The target, an SCP2 domain-containing protein: MAILFGSQEWVDALKKVLETSQPYKEAAKKWEGDLYIIVEPDASYKNRHVLYLDLWHGECREARVITDENEKSPKYRIFGPFTNMKQILDKKVDPVQSMMTGRIKVKGDMAQIMKMPRAAVELVNCMTGFETVFPD

The starting binder, a nanobody (VHH): QVQLVESGGGLVQAGGSLRLSCAASGSISSLLFMGWYRQAPGKQRELVAAIAFEDYTVYGDFVKGRFTISRGNAKNTVYLQMNSLSVEDTAVYYCAAMFTDEDGEQVEYWGQGTQVTVSS

Backbone model:
């Protein structure tokens, strides 16, 4: 069953995959910090999403869709247009490369992210661990 | 302040090879990654290759295995080995480095560029 991108069900599914992914747990075992993933609208996609992940030592302690961006004060904000996010999700562009070239922007301590590049890759791998449907 | 010094550019025949090098000097303790970008006349600057912490490497799609980025022993020097060059590789190649400043913001430093010209 396909799950609507940006829904609470979508982030719940991601949390479940993260809970059982040994590659993610190993890659992110030293990671400490919650984050927003902010999907911005563009010419091909009209919705904005703010997804919250509380990532800690290879675990995902909370996953939520956020409607009031002031509700949390995440340590990191990762944001960019839907088209650029979709290319990462489709594994057409490496997520680390996307941050290095500015296709995806980061607010927060970039040094900590760049110390664990495989954690970013495995997070994206987990996002492909279930079938996604996109709104028209 | 960080300074980037490039070397190794020049004129080469199609099918040939060049090796670019770039050394960063100054305050390098907060280095995130170093890499190479290129810009041909009338085109946008594009990523050629970059190397980050634990030697994680990325390459632009046009590289197709012809170029290899590597880091020197001191971590503040990067090399770009360019093989099987074609006229489409003619461009100014810029070394770039990304650091964090005292406030945790990303700061980019760029070299002055080195011309690579591939003749047919």
């Amino acid at each position: 069953m396909a799950i609507l991108f940006g829904s609470q069900e979508w982030v719940d599914a991601l949390k479940k995959v993260l809970e059982t992914s040994q590659p993610y747990k190993e890659a992110a075992k030293k990671w400490e910090g919650d984050l927003y993933i902010i999907v911005e609208p563009d010419a091909s996609y009209k919705n904005r999403h703010v997804l919250y992940l509380d990532l800690w030592h290879g675990e995902c302690r909370e996953a939520r869709v956020i409607t009031d961006e002031n509700e949390k004060s995440p340590k990191y904000r990762i944001f960019g247009p839907f088209t650029n996010m979709k290319q990462i999700l489709d594994k057409k562009v490496d997520p680390v490369q996307s941050m290095m070239t500015g296709r995806i922007k980061v607010k927060g301590d970039m040094a900590q992210i760049m110390k664990m590049p495989r954690a970013a890759v495995e997070l994206v791998n987990c996002m492909t661990g279930f079938e996604t449907v996109f709104p028209d | 302040q960080v300074q980037l010094v490039e070397s190794g550019g020049g004129l080469v025949q199609a099918g040939g090879s060049l090796r670019l090098s770039c050394a960063a000097s100054g305050s390098i303790s907060s280095l995130l990654f170093m890499g190479w970008y290129r810009q041909a006349p009338g085109k946008q600057r594009e990523l050629v290759a970059a190397i980050a912490f634990e030697d994680y490497t990325v390459y632009g799609d046009f590289v197709k295995g012809r170029f290899t980025i590597s880091r020197g022993n001191a971590k503040n020097t990067v090399y770009l080995q360019m093989n099987s060059l074609s006229v489409e590789d003619t461009a100014v190649y810029y070394c770039a480095a990304m650091f964090t400043d005292e406030d945790g913001e990303q700061v980019e430093y760029w070299g002055q560029g080195t011309q690579v010209t591939v003749s047919s």

The site was mostly helical, with a nonpolar patch around target Met100, Met110, Ala111 and Met114, and charges at Asp94, Lys107, Lys115 and Arg118. Numbering runs sequentially along each chain, with no antibody scheme. None of these binders was made or tested, so all structures and outcomes are computed.

## Variant 1: Tyr56→Thr/Thr100→Ile

Binder Tyr56, in CDR2, hydrogen-bonded to target Asp94 and lay against Val96, Pro117, Arg118 and Val121. Thr100, in CDR3, grazed target Ala111. The predicted consequence for complex formation was a large loss, with no reliable pose. Removing such a well-connected ring was the likelier cause, though neither substitution was tried alone.

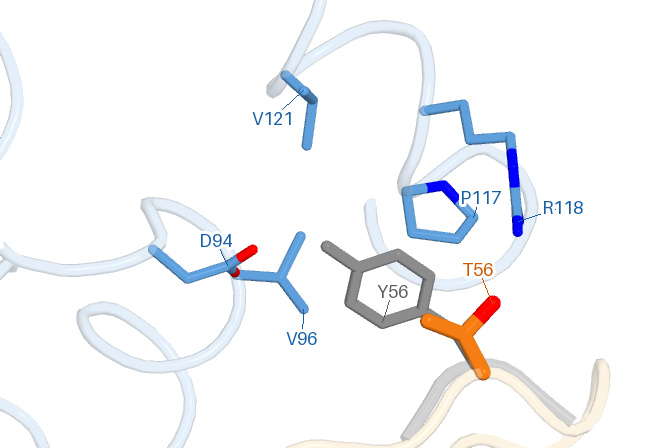
Tyr56→Thr overlaid on the earlier pose near target Asp94, Val96 and Pro117, with the old side chain gray, the new one orange and target residues blue. In every panel, a dashed line is a polar contact in that particular model; the text counts only contacts that most of the models share.

## Variant 2: Tyr56→Phe/Val58→Gln

This pair removed the Tyr56 hydroxyl facing target Asp94 and replaced CDR2 Val58, which rested on target Gln97. The modelled grip loosened, and the binder could not be placed with confidence. The missing hydroxyl, the polar replacement for valine, or both may have been responsible.

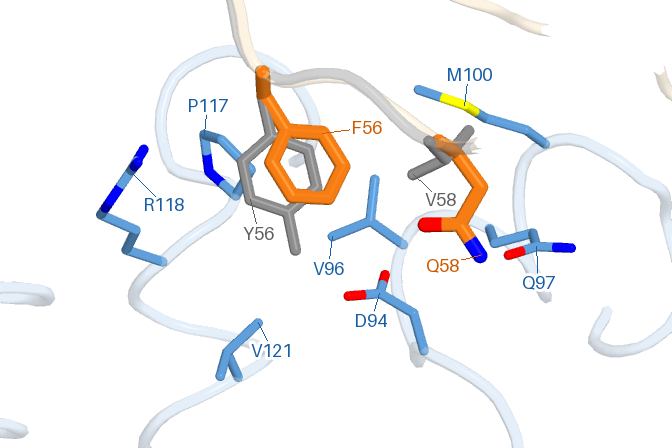
Tyr56→Phe/Val58→Gln overlaid on the earlier pose near target Asp94, Val96 and Gln97.

## Variant 3: Leu32→Phe/Ala50→Val

Leu32, in CDR1, sat against target Met110 and Ala111, while CDR2 Ala50 just reached target Met100. With both substitutions in place, the nanobody was predicted to bind more loosely. No dependable pose emerged, but both side chains grew, so crowding is plausible.

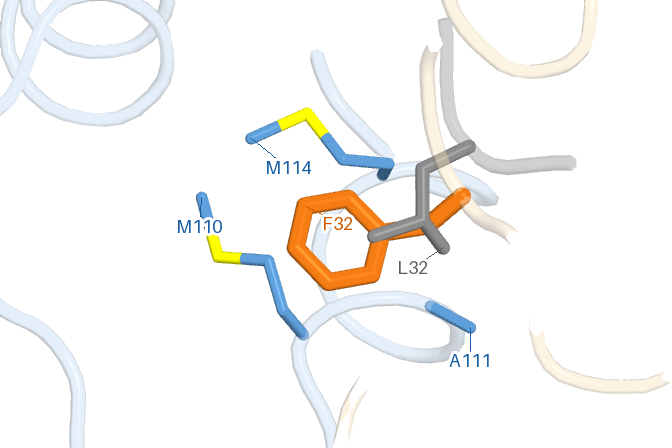
Leu32→Phe beside target Met110, Ala111 and Met114.

## Variant 4: Val58→Lys/Gln106→Ser

Binder Val58 contacted target Gln97, and CDR3 Gln106 leaned on target Met110. According to the prediction, this pair made the binder far worse at holding the target, and its placement was uncertain. Lysine may have brought a charge into a snug spot, while serine may have fallen short of the methionine.

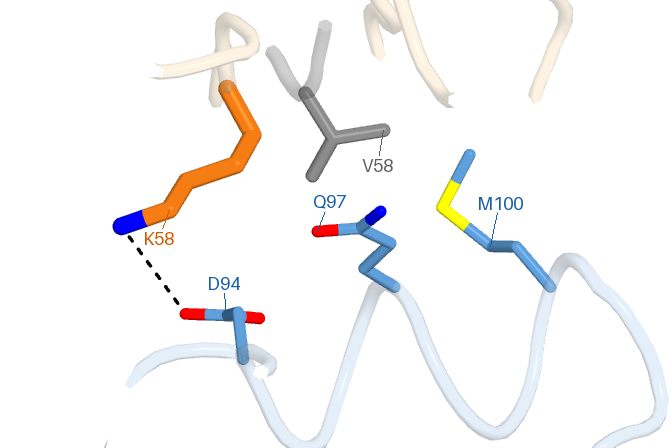
Val58→Lys beside target Asp94, Gln97 and Met100.

## Variant 5: Phe33→Tyr

The ring of CDR1 Phe33 lay against target Met100. Engineered into the starting design, tyrosine tightened predicted binding and was carried forward. It kept that contact, hydrogen-bonded to the backbone of target Met100 and reached target Met114. Binder Ala50 also settled against target Met100. The added hydroxyl probably helped by finding a polar partner without sacrificing the fit between ring and methionine.

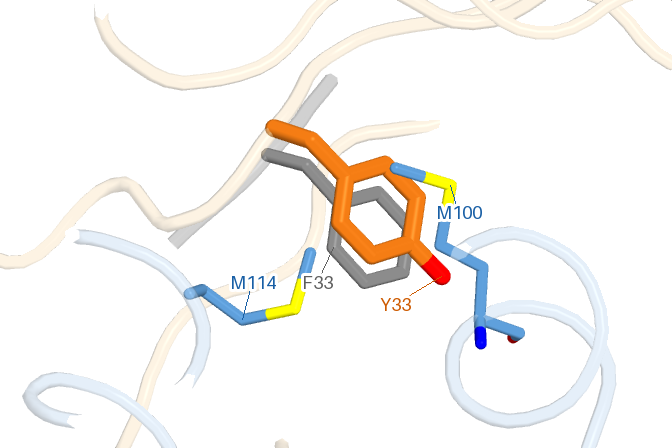
Phe33→Tyr beside target Met100 and Met114.

## Variant 6: Leu32→Glu/Tyr56→Ser

Binder Leu32 now touched target Met110, Ala111 and Met114, and Tyr56 retained its contacts around target Asp94. The computed result was a large loss of binding, with no trustworthy pose. Either change could explain it: glutamate put a charge against a greasy patch, and serine removed a broad aromatic surface.

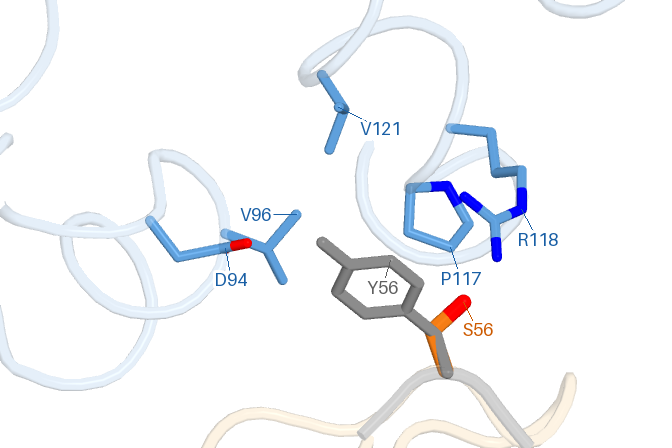
Tyr56→Ser overlaid on the earlier pose near target Asp94, Val96 and Pro117.

## Variant 7: Tyr33→Trp/Met98→Gly

Binder Tyr33 engaged target Met100 and Met114, whereas CDR3 Met98 had no lasting contact. The predicted grip tightened, making this the best design so far.

Trp33 lay on target Met100 without the hydrogen bond, and Gly98 stayed off the target. Elsewhere in CDR3, Gly104 formed a backbone hydrogen bond with target Met110, Glu105 made a salt bridge to target Lys107, and Gln106 traded its contact with target Met110 for a bond to the Met100 backbone. Glycine may have made room for the larger ring and let the loop resettle.

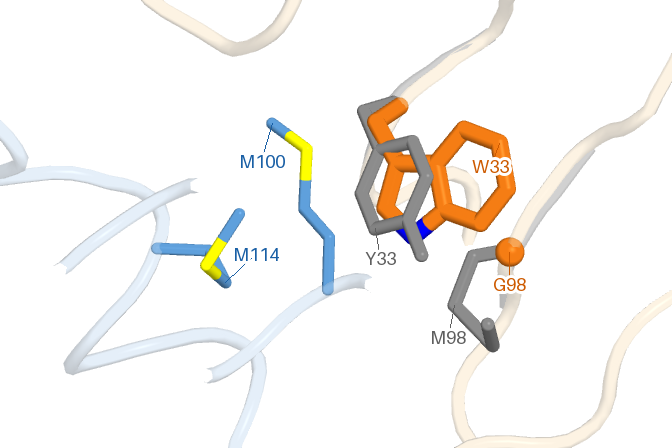
Tyr33→Trp/Met98→Gly with target Met100 and Met114.

## Variant 8: Leu32→Val/Glu105→Asp

Binder Leu32 covered target Met110, Ala111 and Met114, and Glu105 paired with target Lys107. Once both were shortened, the nanobody was expected to bind more loosely. Val32 no longer reached target Met110, and Asp105 lost the salt bridge. Each kept its chemical character, which suggests that reach mattered.

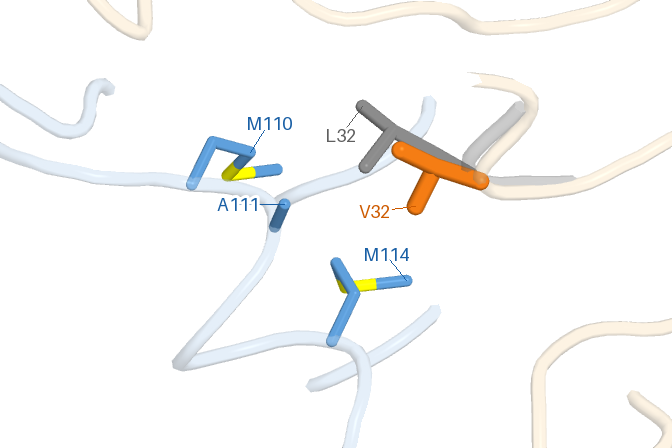
Leu32→Val beside target Met110, Ala111 and Met114.

## Variant 9: Phe53→Ile/Glu54→Gly

In CDR2, Phe53 rested on target Met114 and Lys115, while Glu54 brushed target Lys115, Pro117 and Arg118. The prediction had this variant holding the target better, and both substitutions were kept.

Ile53 added target Ala111 to the old contacts, Gly54 made a backbone hydrogen bond with target Met114, and binder Ala52 met that same methionine. Smaller residues probably let CDR2 sit closer, outweighing the hydrogen bonds lost by binder Gly104 and Gln106.

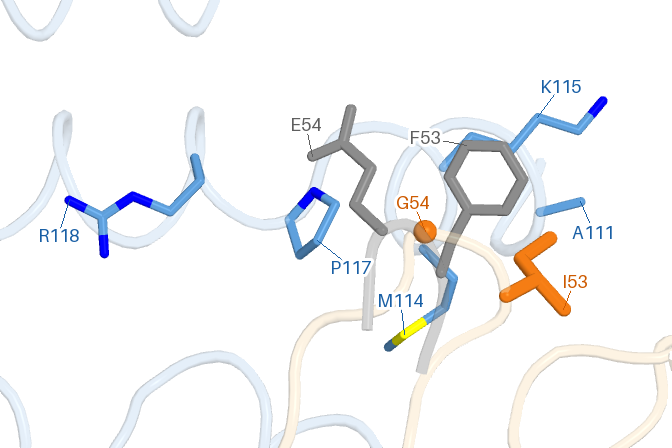
Phe53→Ile/Glu54→Gly beside target Ala111, Met114 and Lys115.

## Variant 10: Ser30→Glu/Gly98→Lys

Neither CDR1 Ser30 nor CDR3 Gly98 touched the target consistently. Built into the best design so far, the pair loosened predicted binding. Glu30 gained a salt bridge to target Lys115, but Lys98 only skimmed target Met100. Binder Ala50 and Ile53 each lost packing, and Gln106 exchanged a bond to the target Met99 backbone for contact with Met110. Lysine may have crowded the space that glycine had opened.

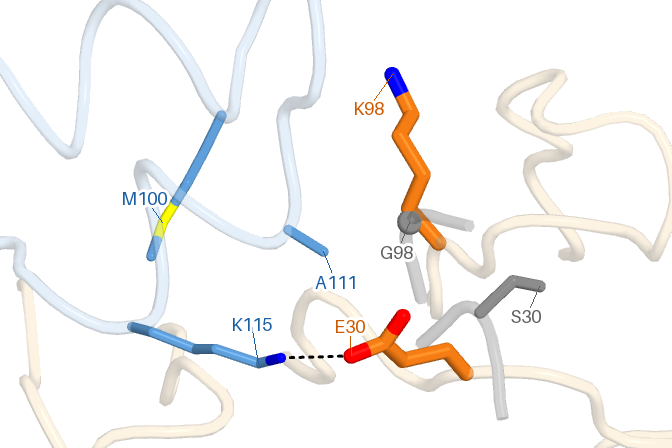
Ser30→Glu/Gly98→Lys with target Met100, Ala111 and Lys115.

## Variant 11: Thr100→Ser/Gly104→Asn

Binder Thr100 lightly touched target Met110 and Ala111, as Gly104 did target Gly108. The computed effect on complex formation was a gain, and the pair was carried forward.

Ser100 made no steady contact, while Asn104 nestled against target Gly108 with a hydrogen bond between their backbones. Binder Gln106 regained target Met110 and the Met100 backbone, although some CDR2 contacts went, including the Gly54 bond. Better seating of CDR3 is a plausible reason, with neither substitution isolated.

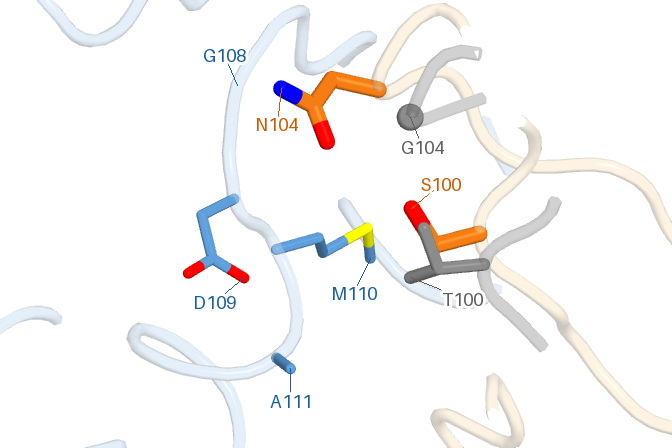
Thr100→Ser/Gly104→Asn with target Gly108, Asp109, Met110 and Ala111.

## Variant 12: Trp33→Tyr/Gly98→Lys

Binder Trp33 lay on target Met100, and Gly98 had no stable partner. The modelled grip loosened greatly. Both new residues hydrogen-bonded to the target Met100 backbone, yet binder Asn104 and Gln106 lost their bonds to target Gly108 and Met99, respectively. The new bonds apparently did not make up for unsettling CDR3.

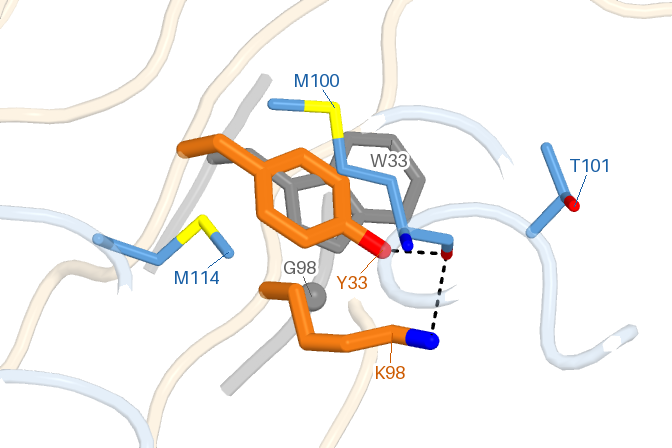
Trp33→Tyr/Gly98→Lys with target Met100, Thr101 and Met114.

## Variant 13: Ser30→Glu/Glu108→Met

Binder Ser30 had no regular contact, and CDR3 Glu108 grazed target Met100 and Thr101. With both replaced, the nanobody was predicted to bind about as before, and the pair was not kept. Glu30 formed no salt bridge this time, and Met108 merely brushed target Met100, so both positions seemed peripheral.

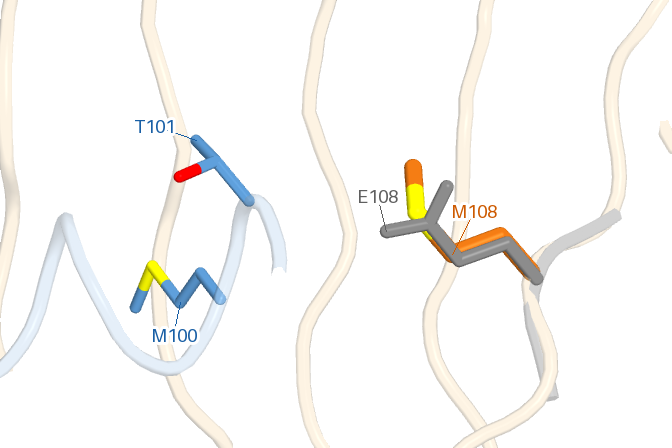
Glu108→Met beside target Met100 and Thr101.

## Variant 14: Ser30→Glu/Trp33→Tyr

Both substitutions fell in CDR1, where Ser30 stood clear of the target and Trp33 covered target Met100. By the prediction, the binder became worse at holding on. Glu30 found no partner. Tyr33 bonded to the target Met100 backbone, but binder Asn104 and Gln106 lost contacts. Since Glu30 had been tolerated in the previous variant, tyrosine was the likelier cause.

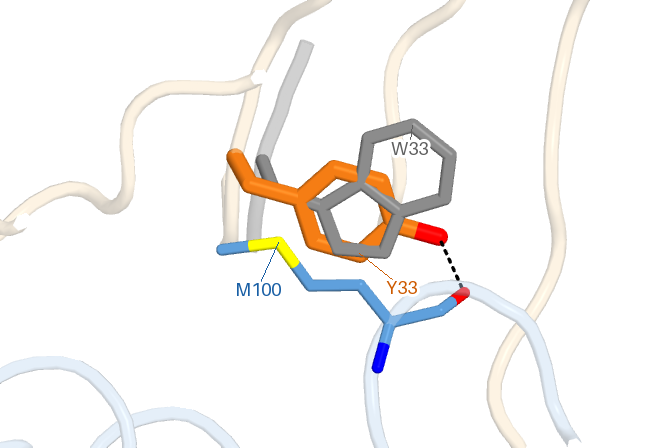
Trp33→Tyr beside target Met100.

## Variant 15: Ser29→Leu/Trp33→Tyr

CDR1 Ser29 lacked a steady contact, while Trp33 rested on target Met100. Introduced into the best design so far, these substitutions weakened computed binding. Leu29 stayed off the target, and Tyr33 again made its hydrogen bond while Asn104 lost its own to target Gly108. The smaller ring may have supported CDR3 less well.

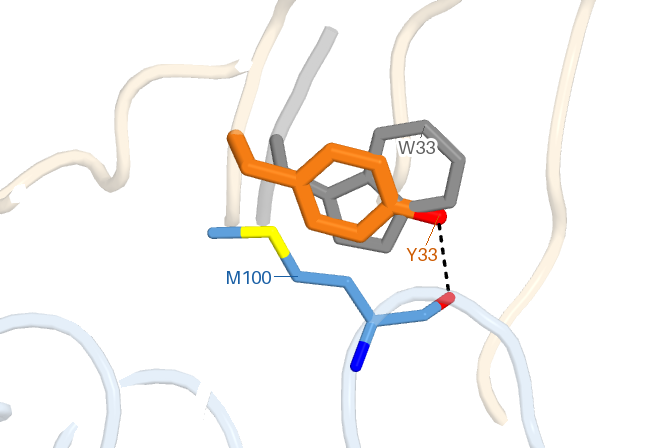
Trp33→Tyr with target Met100.

## Variant 16: Trp33→Tyr/Asp103→Arg

Binder Trp33 sat on target Met100, and CDR3 Asp103 just reached target Lys107. The predicted consequence was a loss of binding. Arg103 remained a marginal contact, Tyr33 bonded as before, and binder Asn104 and Gln106 lost hydrogen bonds. Repulsion from target Lys107 may have contributed, but the pattern resembled the other returns to tyrosine.

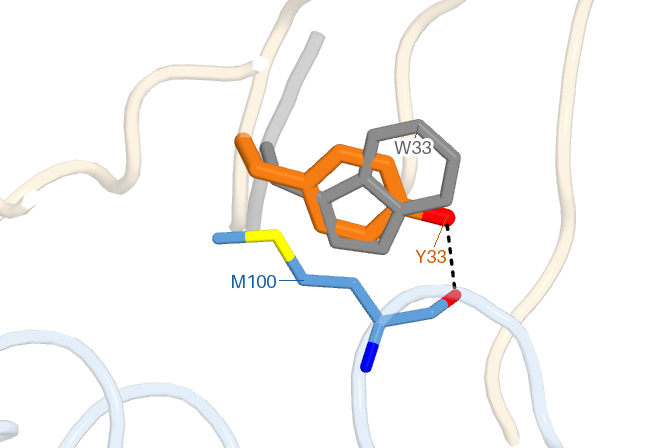
Trp33→Tyr next to target Met100.

## The final design and what the target wants

Variant 11 was the best overall, with a confidently modelled interface and far better predicted binding than the start. It carried Phe33→Trp/Phe53→Ile/Glu54→Gly/Met98→Gly/Thr100→Ser/Gly104→Asn.

Final sequence: QVQLVESGGGLVQAGGSLRLSCAASGSISSLLWMGWYRQAPGKQRELVAAIAIGDYTVYGDFVKGRFTISRGNAKNTVYLQMNSLSVEDTAVYYCAAGFSDEDNEQVEYWGQGTQVTVSS

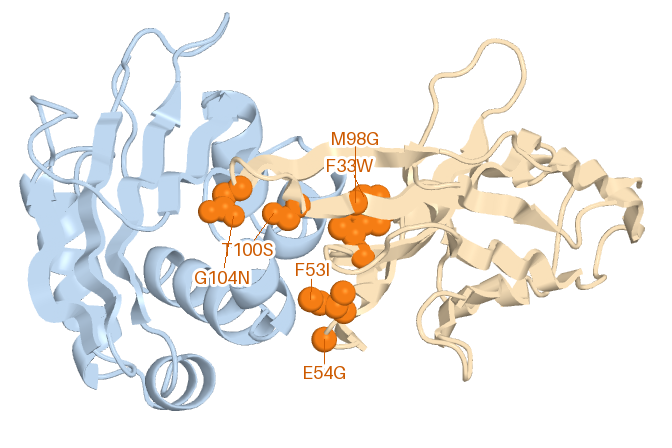
The final complex, with the target pale blue, the binder pale orange and side chains that differ from the start as orange spheres.

The predictions favor nonpolar cover for the target's methionines: binder Leu32 on target Met110, Trp33 on target Met100, and Ala52 and Ile53 on target Met114. Alongside these, they favor binder Tyr56 for its ring and its bond to target Asp94, with Val58 and the unvaried framework Leu47 against target Gln97. In CDR3, they favor Asn104 and Gln106 bonding to the target backbone, and Glu105 reaching target Lys107. Glycines at binder positions 54 and 98 may allow this fit.

The changes to avoid appear to be shrinking binder Tyr56, resizing or charging Leu32, making position 58 polar, shortening Glu105 and placing lysine at 98. At binder position 33, tyrosine beat phenylalanine, but tryptophan was favored once CDR3 had changed. Most of this evidence came from paired substitutions, so individual preferences remain inferences. Extra hydrogen bonds or salt bridges did not reliably improve predicted binding when existing contacts were lost in exchange.